Our target is a RiboL-PSP-HEPN domain-containing protein from Pseudomonadota.

Here is its sequence: MPVLQTAKDHFDTDLARARALMNNSAAVPVCEHDILRSALMFAVGACDAYFADAYADLISRALRAKELEPAIAFPDRLNNLRMPVTAILRTTNIPGWRWRMAARELVEKENVLSFYQIKSLFNQFFPPKRGLLSRDRVLAWITDPQAKHRHFGLSASQLAAVPAANLEAAKQKALEHFETKLSTVFQRRHDCIHCCDRPKSAIQTINLSAVQKKIEDVEFLVNRCHAELRTQFGAYLTGLGFSGATRNQVMV

And here is the starting minibinder: DDDDRDREREINRLFRRFKEFLEDYREKNGKDAKSILKKFDDNDDIIVDAYLYMRHNGPDDLDKLLEFLKKEYGVDFDVDDDLRRRFR

Here is the predicted structure of the unmutated complex.
Amino acid sequence: MPVLQTAKDHFDTDLARARALMNNSAAVPVCEHDILRSALMFAVGACDAYFADAYADLISRALRAKELEPAIAFPDRLNNLRMPVTAILRTTNIPGWRWRMAARELVEKENVLSFYQIKSLFNQFFPPKRGLLSRDRVLAWITDPQAKHRHFGLSASQLAAVPAANLEAAKQKALEHFETKLSTVFQRRHDCIHCCDRPKSAIQTINLSAVQKKIEDVEFLVNRCHAELRTQFGAYLTGLGFSGATRNQVMV
Amino acid sequence: DDDDRDREREINRLFRRFKEFLEDYREKNGKDAKSILKKFDDNDDIIVDAYLYMRHNGPDDLDKLLEFLKKEYGVDFDVDDDLRRRFR
Repeated sequence: MPVLQTAKDHFDTDLARARALMNNSAAVPVCEHDILRSALMFAVGACDAYFADAYADLISRALRAKELEPAIAFPDRLNNLRMPVTAILRTTNIPGWRWRMAARELVEKENVLSFYQIKSLFNQFFPPKRGLLSRDRVLAWITDPQAKHRHFGLSASQLAAVPAANLEAAKQKALEHFETKLSTVFQRRHDCIHCCDRPKSAIQTINLSAVQKKIEDVEFLVNRCHAELRTQFGAYLTGLGFSGATRNQVMV
Repeated sequence: DDDDRDREREINRLFRRFKEFLEDYREKNGKDAKSILKKFDDNDDIIVDAYLYMRHNGPDDLDKLLEFLKKEYGVDFDVDDDLRRRFR
């Protein structure tokens, strides 16, 4: 089973479910806006589930690598993982499932999705200062075929036209725009769950176009992070010192 | 990193502050607010740009923020001293 493939397949299925809710919302006019809120909650929930599943998958594969080559030293971050013994003892004989189930217990209490929390979970797998969602990685996404002006506040061609004297300011603004855009999506889901979309005195309005854009923004984030994590995990295991045979065995 | 955590907290704080202003505006102006507030529902970039403006120019001058939004998005708020005081 390829690295992160199950997490990605589940995300794609769940995002399709969110889109089905959104696209059928007008069929029940009295509930239309709450069906739209449900679609948004489902899409952001799929995002949350992807990162939880992805973290569990990578941790479980790292633990299996250690089992195959016990002499390789783990970094402190992995050595200091706290797992309930019952999660480890809850077993099947299916290969890797013990570690996967144990790793899922690690993230079960991580129920707040945010830009910071995603970085906190995944930076251990990346070189220092080049972590998931780091400046240079996010800025490289501006030229991705799926990138849209609304993600960064500018397009790839607009960025290419920025004079050299203004380039660093434009890049910084693009990064801040992306972080803020995603934060607004996560905050809107938070409002739906925790205050029935009434953060002060009035229920916030919602429409199909806004939900569609938020689903696309979630999809963009997950697709870009999935590609980065898939590419980086092998290099992470290599950097720890695991042999090619061990890496091949835990990555398929 | 602590800087990333602080930045996210600041984004959430300023974003919440502006959304509270929008709710106060709706409460005070009723149906007259409807067309302006619909623009915010239709275009998330307005809220993002309001946040970025407040972050770079300071969050306390509502009149300058609203002038910026009028120039960039054609949004023309009718704000009295009570709404200014609530925003601080």

Every structure and outcome here is computed, and none has been confirmed by experiment.

We look first at R55K in the binder, and the predicted call is essentially no change in binding. Arginine, on the binder's third helix, forms a salt bridge with the target's E176, and so does lysine, which suggests that either positive side chain will do. The starting design remains the template, our best design so far.

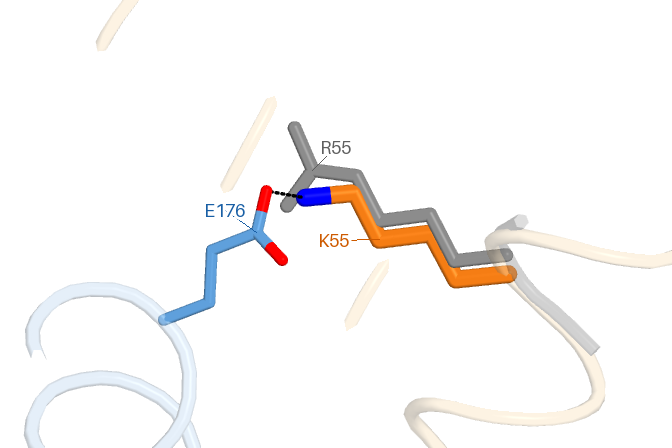
R55K beside target E176, with the old side chain gray, the new one orange and target residues blue. In every panel, a dashed line is a polar contact in that particular model; the description keeps to bonds found in a majority of the models.

Next we check F15N/R55F in silico, and it looks like a downgrade. In the template, F15 on the first helix rests against the target's T184 and Q187, while R55 pairs with E176. The variant cannot be placed reliably on the target. Losing a nonpolar contact or a charge pair could each be responsible, and we keep neither swap.

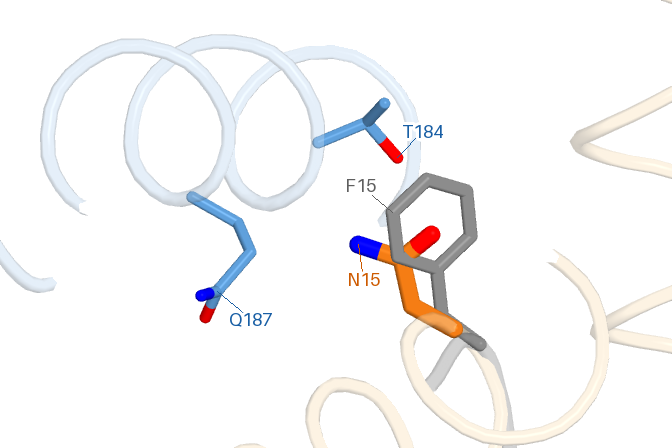
F15N with target residues T184 and Q187.

All told, the Y51V variant is predicted to bind the target far more strongly. Both side chains touch the target's T180 from the third helix. Elsewhere, the binder's E23 gains hydrogen bonds to target S201, and its D4 eases away from target K119. Perhaps the smaller valine lets the helices settle better, though the contacts hardly explain so large a gain. This becomes the template.

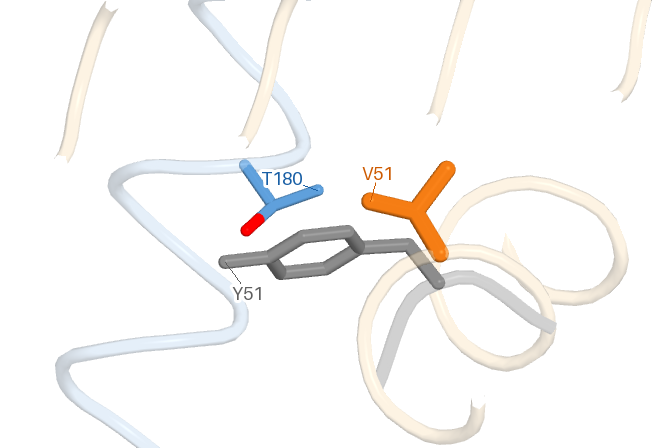
Y51V next to target T180.

Against the target, the R5E/R7L variant is modelled to perform far worse than the template. The binder's R5 lies against target Y116, and its R7 bridges to target E179, despite sitting near the positive K119. With both swapped, there is no dependable pose to inspect. The missing salt bridge is a plausible cause, as is the more negative first helix, but we cannot separate the swaps.

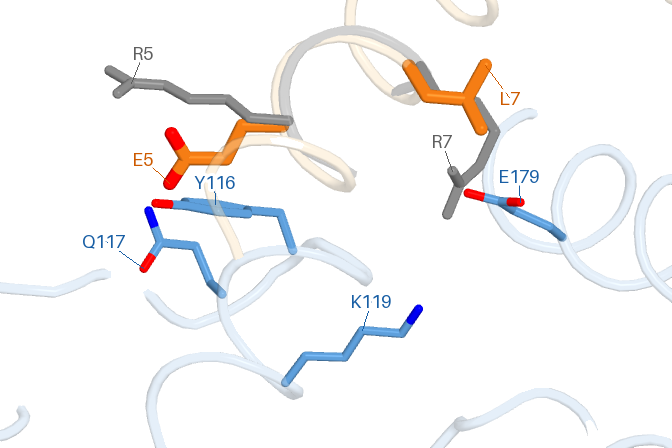
R5E/R7L laid onto the template's pose, with target Y116, Q117, K119 and E179.

Prediction places R7Y/I11Y far below the template. Again the binder gives up the arginine that pairs with target E179, and now it also replaces I11, which nestles against E179 and T180. The variant's position on the target is uncertain, so we can only suspect that the lost charge, crowding by the rings, or both are to blame.

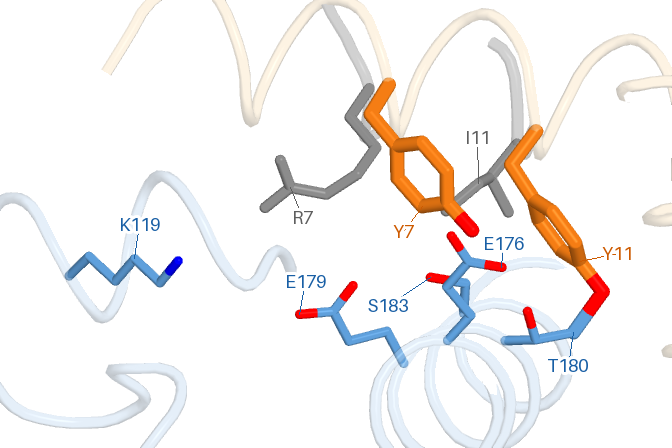
R7Y/I11Y among target K119, E176, E179, T180 and S183.

Now we look at D41G/L52Q, where the predicted call is reduced binding. On the second helix, glycine drops aspartate's hydrogen bond to target T205 and makes a backbone one to N207. Glutamine keeps leucine's contacts with target E176 and H177, adding hydrogen bonds to T180 and the K173 backbone. Meanwhile, the binder's D44 loses its salt bridge to target K181. The new bonds apparently fail to cover the losses, and glycine may also loosen its helix.

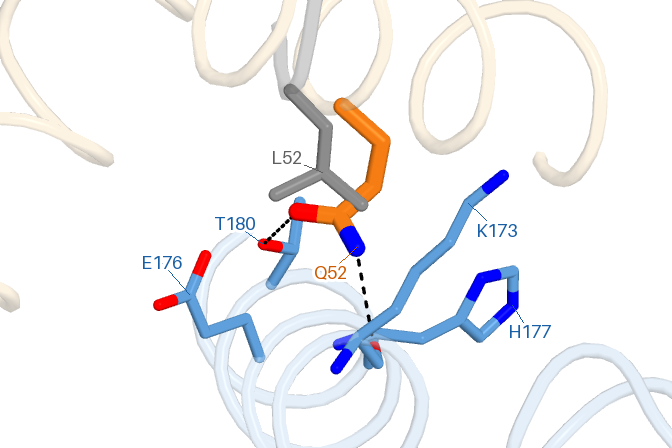
L52Q with target K173, E176, H177 and T180.

Checked in silico, F15I looks like an upgrade. Isoleucine holds on to the target's T184 and Q187, as phenylalanine does, and also reaches S183. The binder's N12 picks up a backbone hydrogen bond to Q187, although its K19 and D44 lose salt bridges to target D191 and K181. A compact, branched hydrophobe seems to fit this helical surface better than a flat ring. We carry F15I forward.

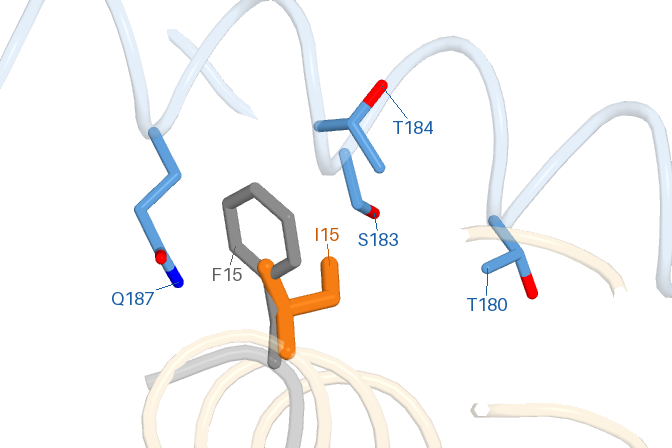
F15I beside target T180, S183, T184 and Q187.

Taken together, the K19T/E23Q swaps are expected to strengthen binding. The binder's K19 only grazes the target, whereas threonine meets P199 in a target loop. Glutamine at 23 keeps glutamate's hydrogen bonds to the backbone of S201 and A202, and also touches P199. The binder's D24 and R26 draw closer to the same loop. Neutral side chains may suit this stretch better, but neither swap can claim the credit alone. Both join the template.

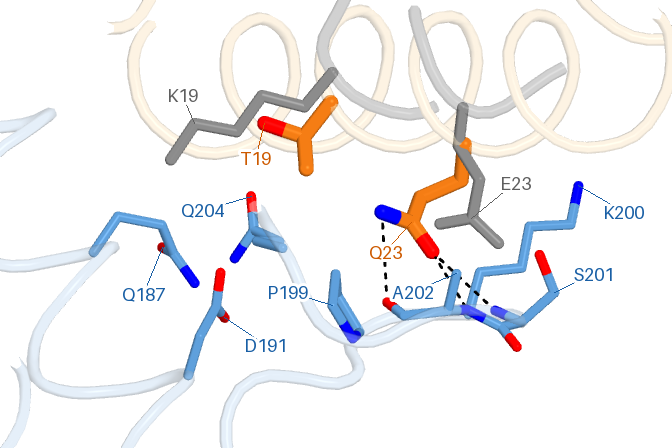
K19T/E23Q with target Q187, D191, P199 through A202, and Q204.

Against the target, the R5K variant is predicted to perform on par with the template. Lysine leans on the target's Y116 just as arginine does, and no other contact shifts. Both offer a long, flexible chain to lay against the ring, which probably explains the tie. The template keeps R5.

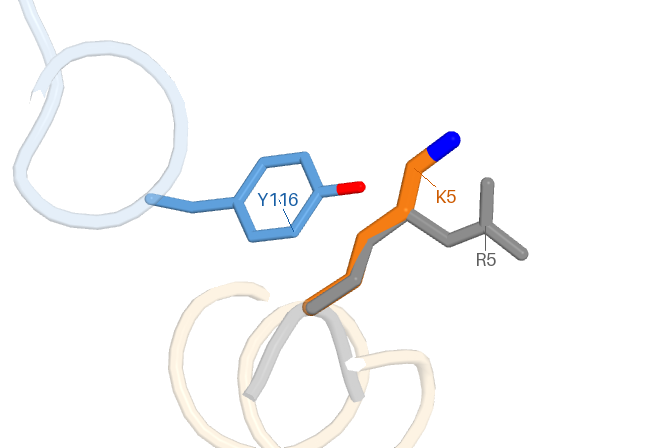
R5K next to target Y116.

The calculation puts D41K/H56P below the template. Lysine touches the target's T205 and N207, with a backbone hydrogen bond to the latter, but lacks aspartate's bond to T205. Proline gives up histidine's hydrogen bond to target E176 and finds no lasting partner. The binder's D44 also trades a salt bridge with target R150 for one with K214. Either lost hydrogen bond could matter, and proline may distort the third helix.

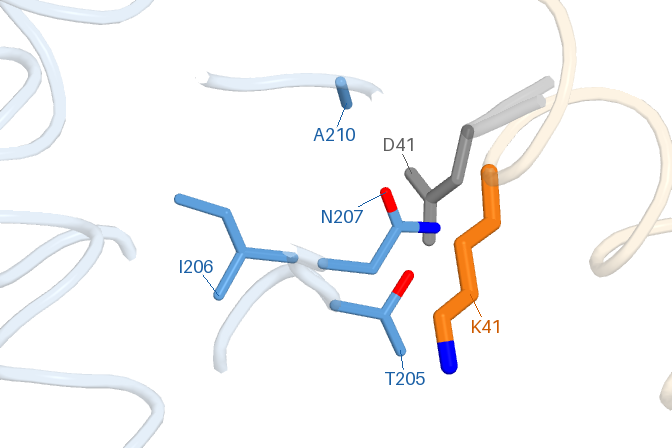
D41K with target T205, I206, N207 and A210.

We turn to D41W, and the predicted call is weaker binding. Like aspartate, tryptophan touches the target's T205 and hydrogen bonds to it, so the local contacts don't explain the drop. Farther off, the binder's T19 and Q23 let go of target P199, and its E8 loses a hydrogen bond to target S114. The bulky ring may be nudging the whole binder out of position.

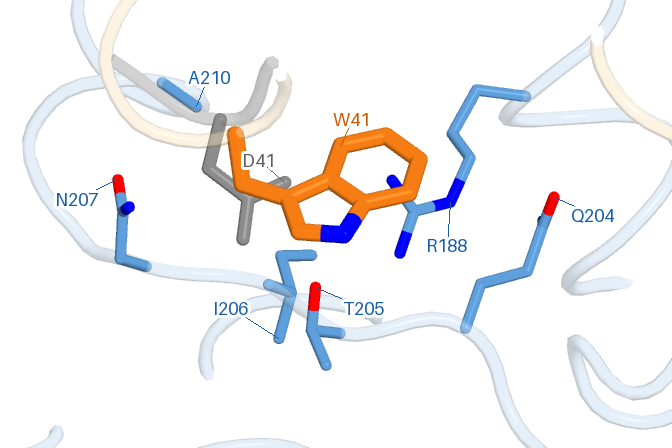
D41W among target R188, Q204 through N207, and A210.

We check R5V/R26L in silico, and it looks like a wash. Valine still meets the target's Y116, and leucine still meets A202, though arginine's hydrogen bond to the I203 backbone is gone. New contacts from the binder's L37 and D41 to target T205 and I206 may compensate. The template stands. Notice that position 5 can manage without a positive charge here, which casts more suspicion on R7L in the earlier pair, without clearing R5E.

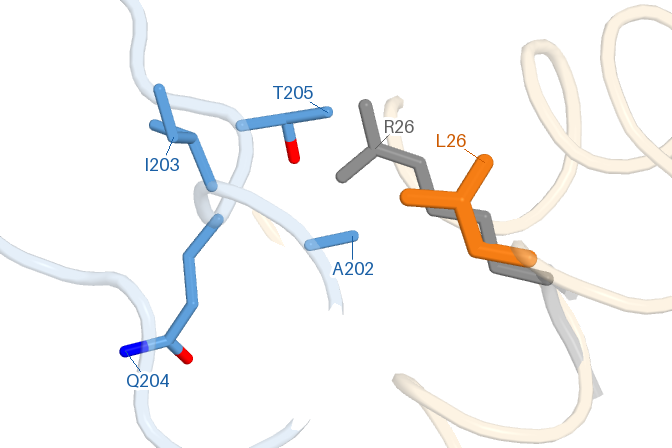
R26L beside target A202, I203, Q204 and T205.

All told, the I15T variant is predicted to bind more weakly. Isoleucine spans the target's S183, T184 and Q187, while threonine retains only Q187, and the binder's hold on the P199 loop thins as well. Threonine is branched too, but shorter and polar, so nonpolar reach seems to be what counts. That also fits the decline of the variant carrying F15N.

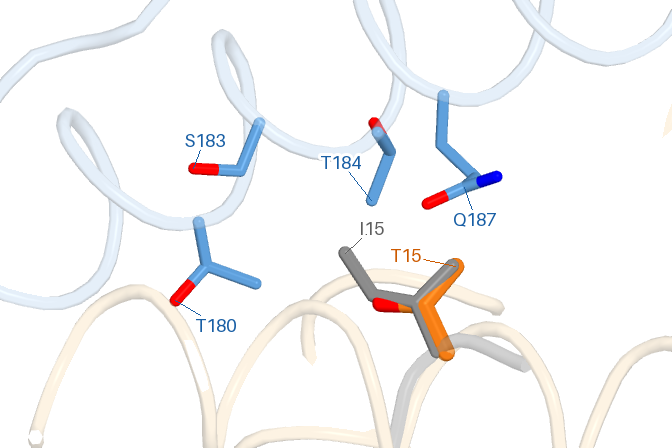
I15T with target T180, S183, T184 and Q187.

As modelled against the target, E8Y/R16Q performs about as well as the template. The binder's E8 hydrogen bonds to target S114 and the backbone of F115 and Y116. Tyrosine stays against F115 and Y116 but bonds to K119 and E179 instead. At position 16, a salt bridge to target D191 gives way to a hydrogen bond with Q187. The exchanges may simply balance, and we adopt neither.

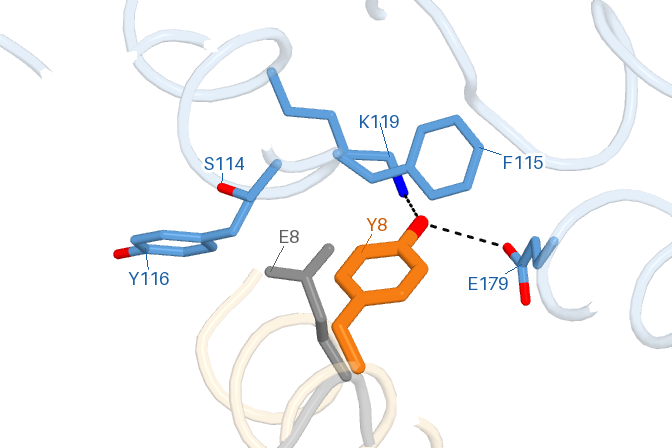
E8Y among target S114, F115, Y116, K119 and E179.

Prediction places T19N level with the template. Threonine's contact with the target's P199 disappears, and asparagine merely brushes Q204, while the binder's R16 and L37 gain contacts with target Q187 and T205. Touching P199 therefore looks dispensable, at least when other contacts step in. The template keeps T19.

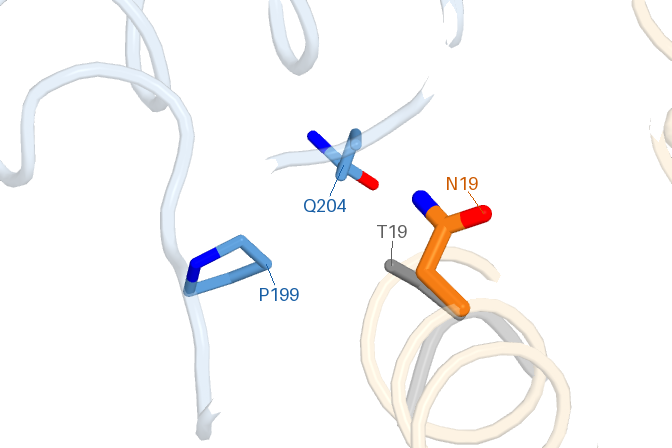
T19N with target P199 and Q204.

The best design overall is thus F15I/K19T/E23Q/Y51V, with a confidently modelled interface and far better predicted binding than the start.

Here is its sequence: DDDDRDREREINRLIRRFTEFLQDYREKNGKDAKSILKKFDDNDDIIVDAVLYMRHNGPDDLDKLLEFLKKEYGVDFDVDDDLRRRFR

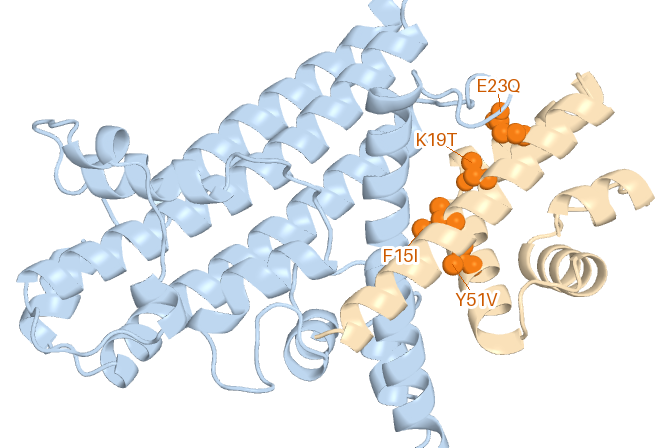
The final complex, with the target pale blue, the binder pale orange and side chains that differ from the start as orange spheres.

So what does this target want? Along its helical face from T180 to Q187, the predictions favor compact, branched hydrophobes: valine at binder position 51 and isoleucine at 15, each supported by a single swap. The binder's I11, V48 and L52 fill out that patch. At the target's P199 loop, they favor the neutral, polar pair T19 and Q23, with asparagine tolerated at 19.

Around these, the predictions favor keeping the binder's R7 opposite target E179, D41 at T205 and H56 at E176, along with a positive residue at 55. The evidence for needing R7, H56 and that charge comes only from paired swaps. Position 5 is forgiving, and 8, 16 and 26 accept the combinations tried.

The predictions argue against large rings at 41 and 51 and small polar residues at 15, and, less certainly, against tyrosine at 11, glutamine at 52, and glycine or proline in the contacting helices.